Fitting a helical minibinder to a Streptomyces STAS domain

A protein surface that mixes small and greasy side chains with charges of both signs poses an awkward problem: a binder must cover the nonpolar parts without stranding polar groups away from water. The site considered here, on a STAS domain-containing protein from Streptomyces, was such a surface, built mostly from helices.

Target sequence: MAAFPFAPHVLPLPAETPHTVCLALVGDLDHEVGDEVLRQVLHALRGGEDVRDLRLDCQDLGAVDSAGLAVLLQIHRHTSADGTGFHLDHVGPRLERLLRITGTYEYLTTPQQAAPSAGPTGAAGAAEEDSGTLDSGA

Starting minibinder, 68 residues: SSRRRRESEEISDEEILRIIERQIRNFERLKKVVEELIEEGDNEELREILENIERRLDRLYRLKEELS

Folding the sequences together gives this model.
Amino acid sequence: MAAFPFAPHVLPLPAETPHTVCLALVGDLDHEVGDEVLRQVLHALRGGEDVRDLRLDCQDLGAVDSAGLAVLLQIHRHTSADGTGFHLDHVGPRLERLLRITGTYEYLTTPQQAAPSAGPTGAAGAAEEDSGTLDSGA
Amino acid sequence: SSRRRRESEEISDEEILRIIERQIRNFERLKKVVEELIEEGDNEELREILENIERRLDRLYRLKEELS
């Protein structure tokens, strides 16, 4: 694997769960770096075996414009096509505002059904966590 | 026409036009991705996203014409 010759925009992070690729997005995500970021994220996904989840850590993410948002949508498209979960971690207020202004917030932050269940049971609507039940990752 | 002059502007009209053109390119890219998503899986949320993007593009194209 060739090293990144410039300041890295995508850095691998340790994954705490198996079958998960964790990547930090670093610096601004705009039209100048968007294609390279997309390429690097997709490359990391292809390099893993049996990847079930992608987590993009936005803690060190700088400014994101609409071209950067397009990249996030393209990554989400690829993970959805492969049945891979897509997660944005540590979304800051600036990115959140862009997502809400464009109407993409729920689209990018709502968990997708990575594997369809064997059919809707119809009783799953009561699974929300409003009762204060502690669920430590069942 | 009667453009307001700014005696100590920090951003020139040329720089403003470049910013608008960049925003147009960026929103066109976003529009294309949303259109592809709609073709792959039609839903109302994506159509509302597309409408938001198209309204922003329409405003940007009008601003570009006023400045060019």

All structures and binding effects described here were predicted by computation, and none was measured. Each round altered the best design so far, called the reference, and was judged against it. The starting design could not be placed on the target with confidence.

In round 1, the binder substitutions L37F and N52L together compromised predicted affinity. One lay in each of the binder's helices, but neither the reference nor the variant had a reliable pose, so contacts could not explain the result. Both were dropped.

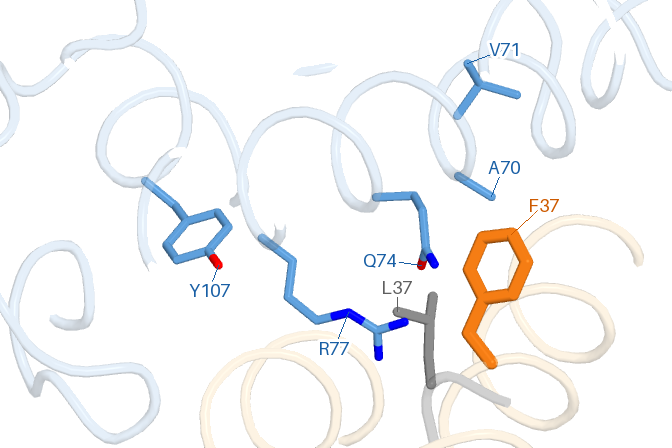
L37F near target residues A70, Q74, R77 and Y107, with the old side chain gray, the new one orange and the target's residues blue. These views use one predicted model apiece and draw its polar contacts as dashes; a bond that most other predictions lack is treated as absent in the text.

Round 2 examined E45Q, in helix 2, and modelled binding was enhanced by it. A credible pose emerged, with Q45 resting against the target's Y107. Glutamine keeps glutamate's shape without its charge, which may have made it easier to shelter beside an aromatic ring. This variant became the reference.

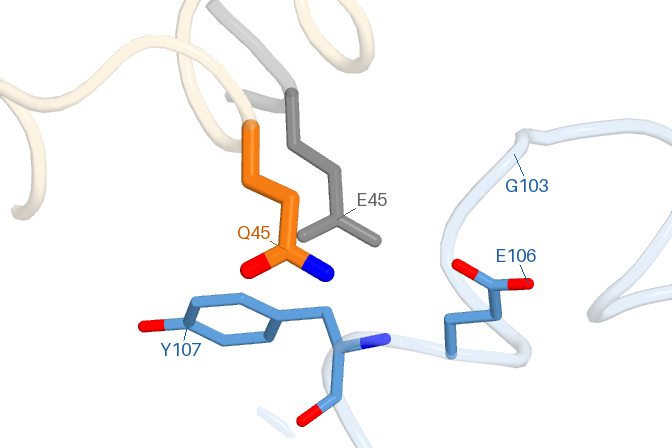
E45Q with target residues G103, E106 and Y107.

The prediction in round 3 was that I49M strengthened binding. Both side chains lay against the target's G103, T104 and Y107, though flexible, unbranched methionine may have fitted there better. Helix 1 also changed its contacts: R22 met the target's H31, and R29 met A70 and hydrogen-bonded to Q74, while binder residues N26 and L30 lost touch with S66, and V33 with A70. The substitution was kept.

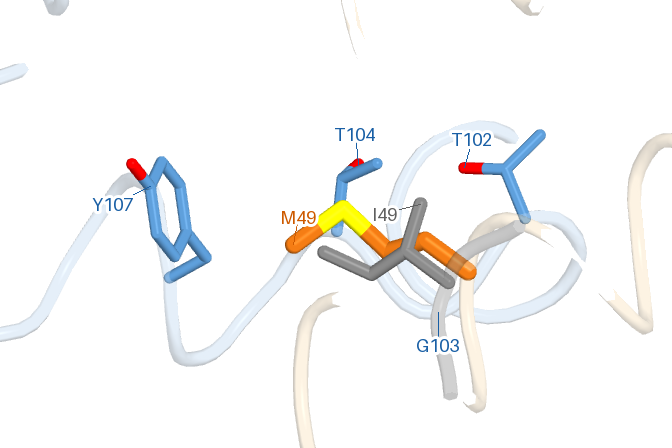
I49M with target residues G103, T104 and Y107.

Round 4, L46V with M49I, was a computed regression from the reference. V46 still touched the target's Y107, and I49 had the same partners as methionine. Undoing the previous gain probably contributed, but the valine's effect could not be separated out. Neither was retained.

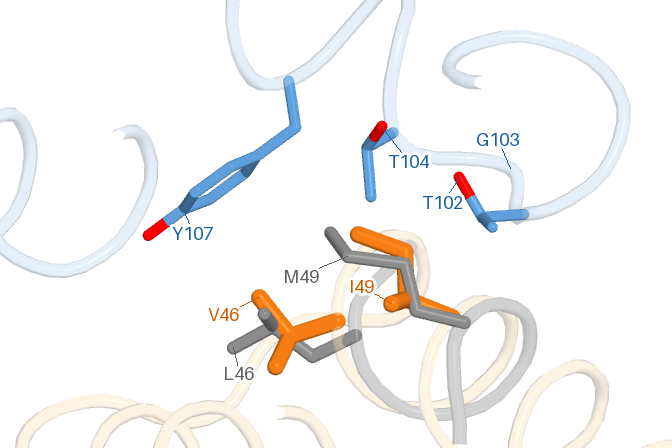
L46V and M49I with target residues G103, T104 and Y107.

If L37M were made, round 5 predicted, binding would be compromised. Leucine in helix 1 lay against the target's R77 and Y107, and methionine reached L73 as well. However, the binder's V33 lost L73, and R29 lost its hydrogen bond to Q74. The extra reach apparently came at its neighbours' expense, and leucine stayed.

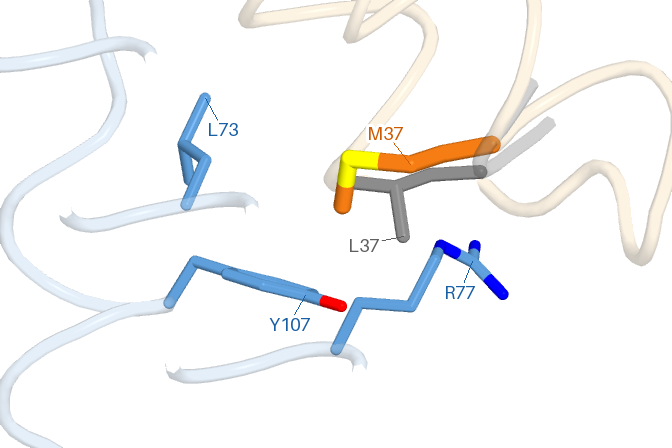
L37M with target residues L73, R77 and Y107.

Incorporating L46E in round 6 sharply reduced predicted affinity. Leucine had nestled against the target's Y107, whereas glutamate only grazed it, and the binder's N52 lost its hydrogen bond to the backbone of T102. A negative charge may have been unwelcome beside this ring, whose sequence neighbour is the acidic E106. The variant was discarded.

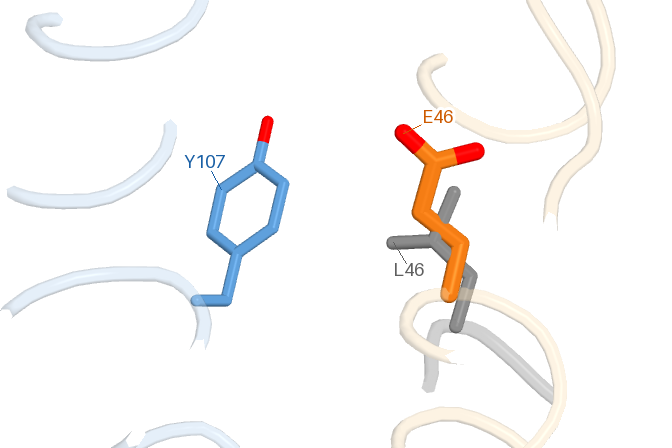
L46E with target residue Y107.

In round 7, the V33L substitution lowered computed affinity. Valine in helix 1 touched the target's L73 and Q74, and leucine added A70 and R77. Yet the binder's N26 came away from S66, and R29 lost both A70 and its salt bridge to the target's D35. The extra bulk plausibly nudged the helix out of position, so valine remained.

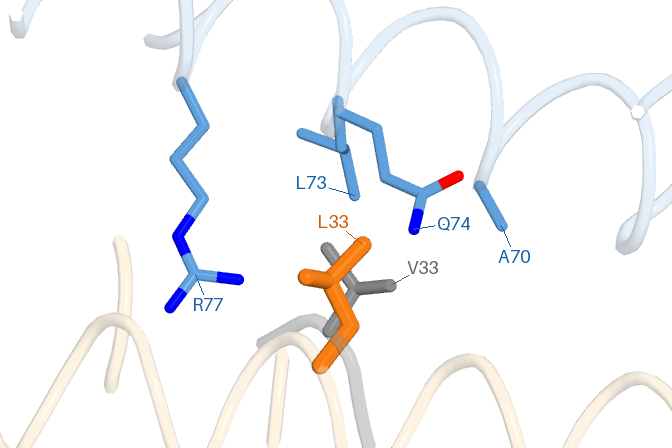
V33L with target residues A70, L73, Q74 and R77.

Round 8 tested L30R, and expected binding was greatly diminished by it. Leucine had covered the target's nonpolar L69 and A70; with arginine, the binder could no longer be placed reliably. The likely cause was a long, charged side chain forced into a greasy patch. Leucine was retained.

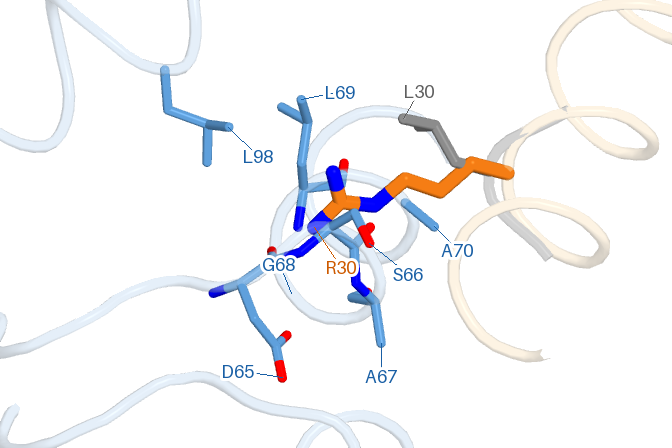
L30R, with the variant laid onto the earlier design's pose, near target residues S66, L69, A70 and L98.

For round 9, the calculation suggested that E36D weakened binding. Glutamate in helix 1 had both lain along the target's R77 and formed a salt bridge with it. Aspartate, one carbon shorter, kept only the bridge, suggesting that length mattered as well as charge. The reference was unchanged.

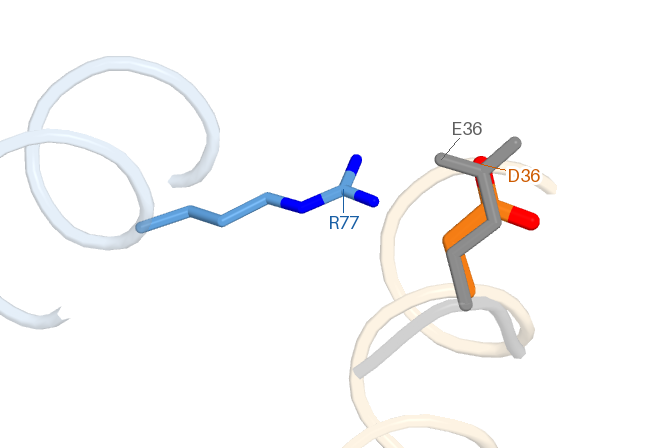
E36D with target residue R77.

Round 10, L46K, was a large predicted improvement on the reference. Lysine leaned on the target's Y107 just as leucine had, so the contacts alone did not explain the gain. Given glutamate's poor showing here, lysine's positive charge may have suited the neighbourhood of the target's E106, although no salt bridge appeared. K46 was carried forward.

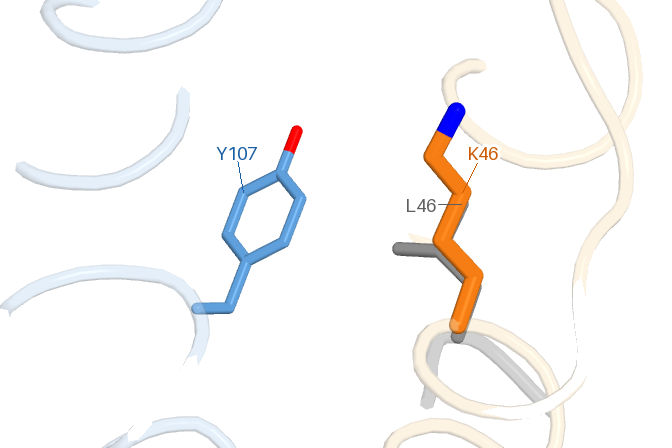
L46K with target residue Y107.

If N26E and R29E were made together, according to round 11, modelled binding would be severely impaired. N26 had hydrogen-bonded to the target's D65; E26 bonded to S66 but brought a negative charge close to that aspartate. R29 had engaged the target's D35, A70 and Q74, while E29 found no lasting partner. The binder's R22 also lost H31, and F27 its backbone hydrogen bond with S66. Repulsion seemed a likely cause, though neither substitution could be blamed alone, and both were rejected.

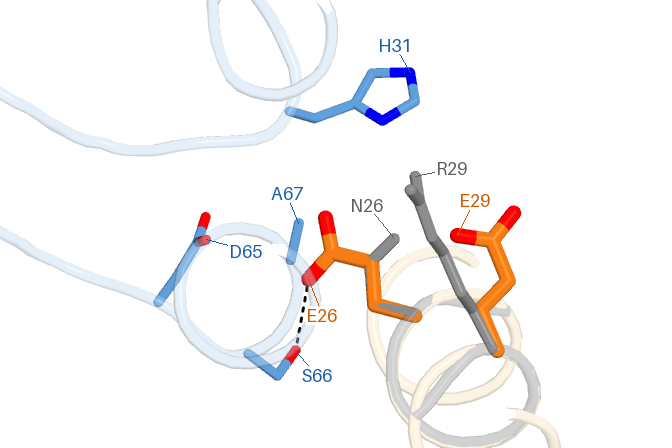
N26E and R29E, with the old binder laid onto the new pose, near target residues H31, D65, S66 and A67.

Round 12 examined E9Q, and predicted binding was essentially unaffected. Neither residue at this binder loop position held on to the target. Elsewhere, R29 picked up a contact with the target's A67, to no evident benefit, and the reference stood.

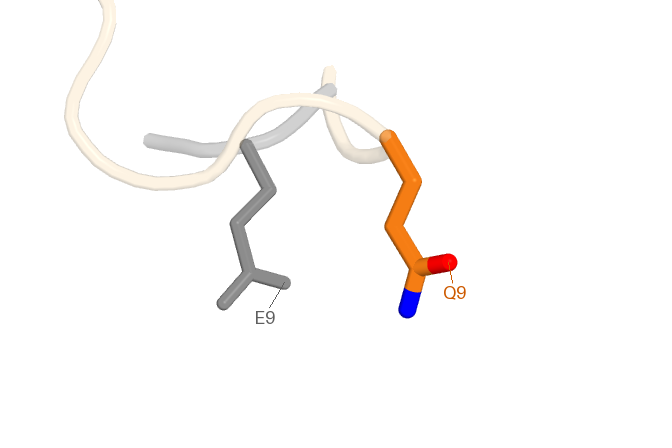
E9Q, with the old binder laid onto the new pose and no target residue close enough to draw.

The expectation from round 13 was that E7L left binding about the same. This loop position made no persistent target contact as either acid or hydrocarbon, which probably explained the indifference. The substitution was not adopted.

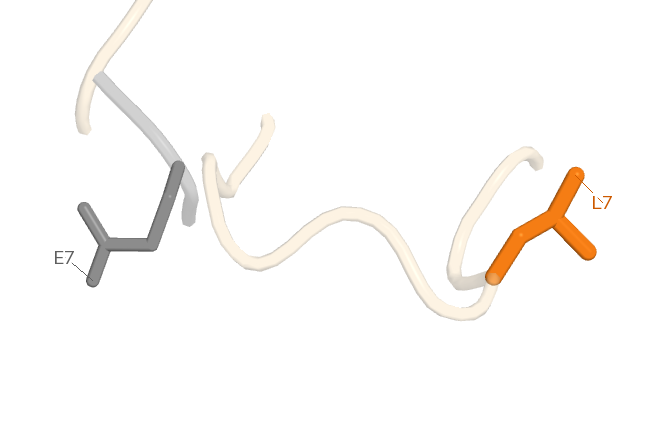
E7L, with the old binder laid onto the new pose and no target residue within drawing range.

Round 14, R22Q with F27Y, was a computed improvement on the reference. Q22 preserved arginine's contact with the target's H31 and added a hydrogen bond to it. Y27 kept phenylalanine's packing and backbone hydrogen bond with S66, while the binder's K46 slipped off Y107. The new hydrogen bond offered a plausible explanation, but neither substitution was tested alone. Both entered the reference.

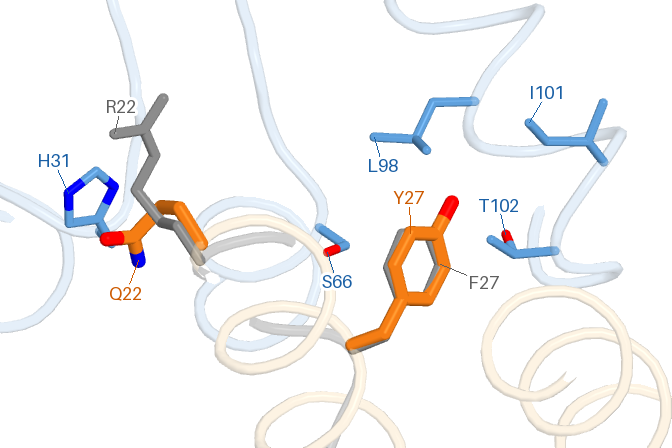
R22Q and F27Y with target residues H31, S66, L98, I101 and T102.

If L37M were made in this newer reference, round 15 predicted, binding would be largely untouched. Methionine again added the target's L73 to R77 and Y107, and this time the binder's M49 lost G103. The contrast with round 5 suggested that a substitution's cost depended on the surrounding sequence. Leucine again stayed.

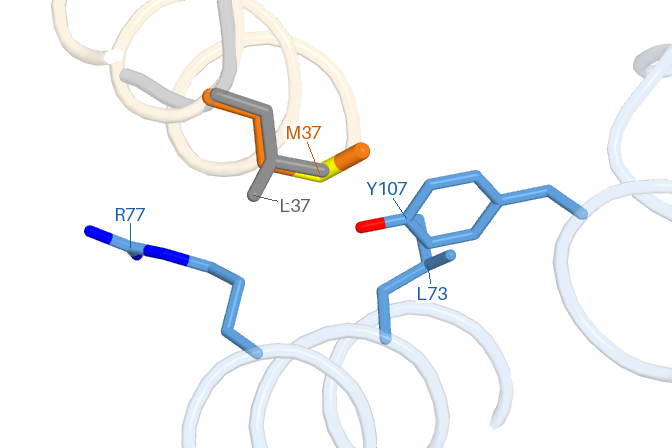
L37M beside target residues L73, R77 and Y107.

Incorporating M49G in round 16 cut modelled affinity steeply. Methionine had spanned the target's G103, T104 and Y107, and without it no trustworthy pose remained. Glycine has no side chain to fill that space and may also have loosened helix 2. Methionine was kept.

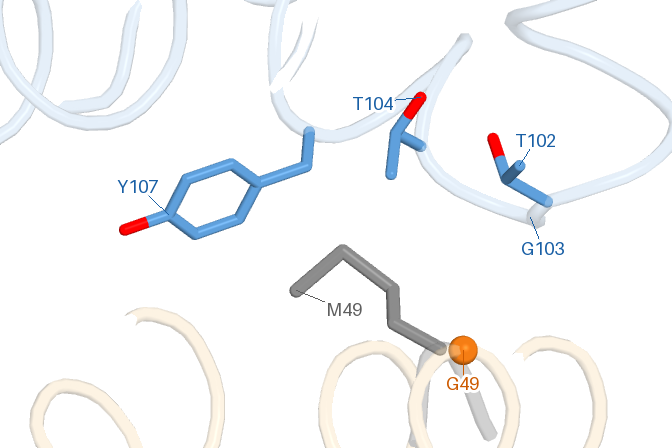
M49G, with the variant laid onto the earlier design's pose, near target residues G103, T104 and Y107.

In round 17, the E35L substitution made little difference to predicted affinity. Although it sat in helix 1 beside E36, this position had no stable target contact before or after, so leucine presumably had nothing to cover. It was set aside.

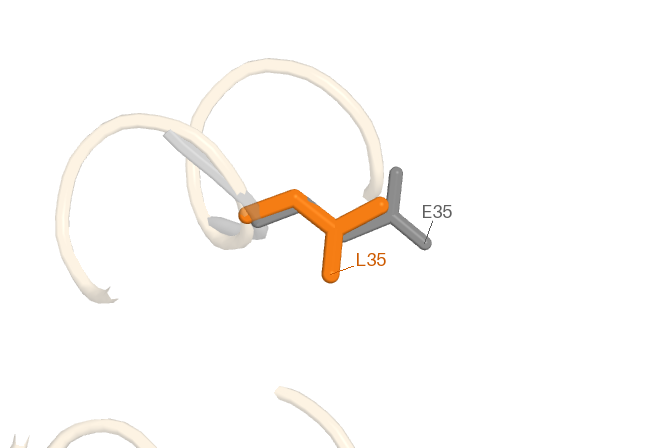
E35L, with no target residue near enough to show.

Round 18 examined E10F, and computed binding was scarcely affected. Neither glutamate nor the aromatic ring engaged the target steadily from this binder loop, and the reference was retained.

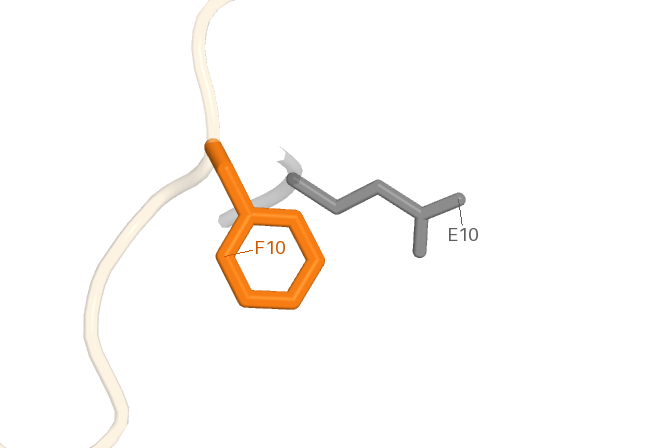
E10F, with no target residue close enough to draw.

The best design was therefore that of round 14, carrying R22Q, F27Y, E45Q, L46K and I49M. It was predicted to bind far better than the start, through a confidently modelled interface.

Final sequence: SSRRRRESEEISDEEILRIIEQQIRNYERLKKVVEELIEEGDNEQKREMLENIERRLDRLYRLKEELS

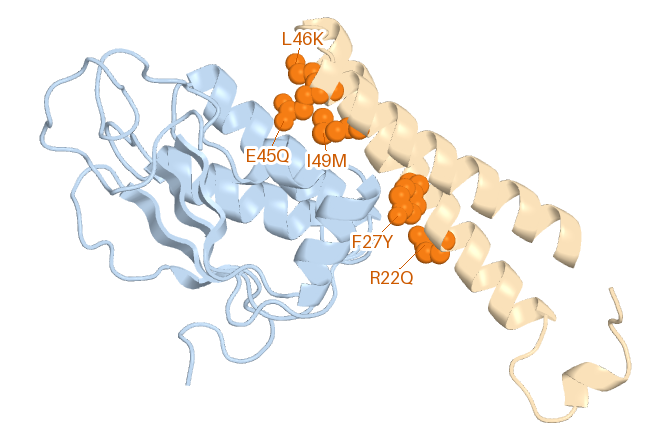
The whole final complex, with the target pale blue, the binder pale orange and the side chains that differ from the start as orange spheres.

Overall, the predictions favored a closely fitted nonpolar centre. The binder's L30 covered the target's L69, A70 and L73; V33 met L73 and Q74; L37 met R77 and Y107; and M49 lay across G103, T104 and Y107. Valine was preferred to leucine at 33, and methionine to isoleucine or glycine at 49. Near the target's Y107, neutral glutamine was favored at binder position 45 and lysine at 46, though that lysine made no steady contact in the final model.

Around this centre, the favored design offered complementary polar groups. Binder residues Q22 and N26 hydrogen-bonded to the target's H31 and D65 respectively, Y27 lay on S66, and R29 engaged D35 and Q74. The binder's long acids E36 and E40 paired with R77, while its N52 held the backbone of T102 and its R56 rested on I101. The predictions argued against arginine at binder position 30, glycine at 49, a shorter acid at 36, and glutamate at 45, at 46, or at 26 and 29 together. They gave no reward for the changes tried away from the interface, or for longer side chains at 33 and 37 that gained contacts while their neighbours lost them.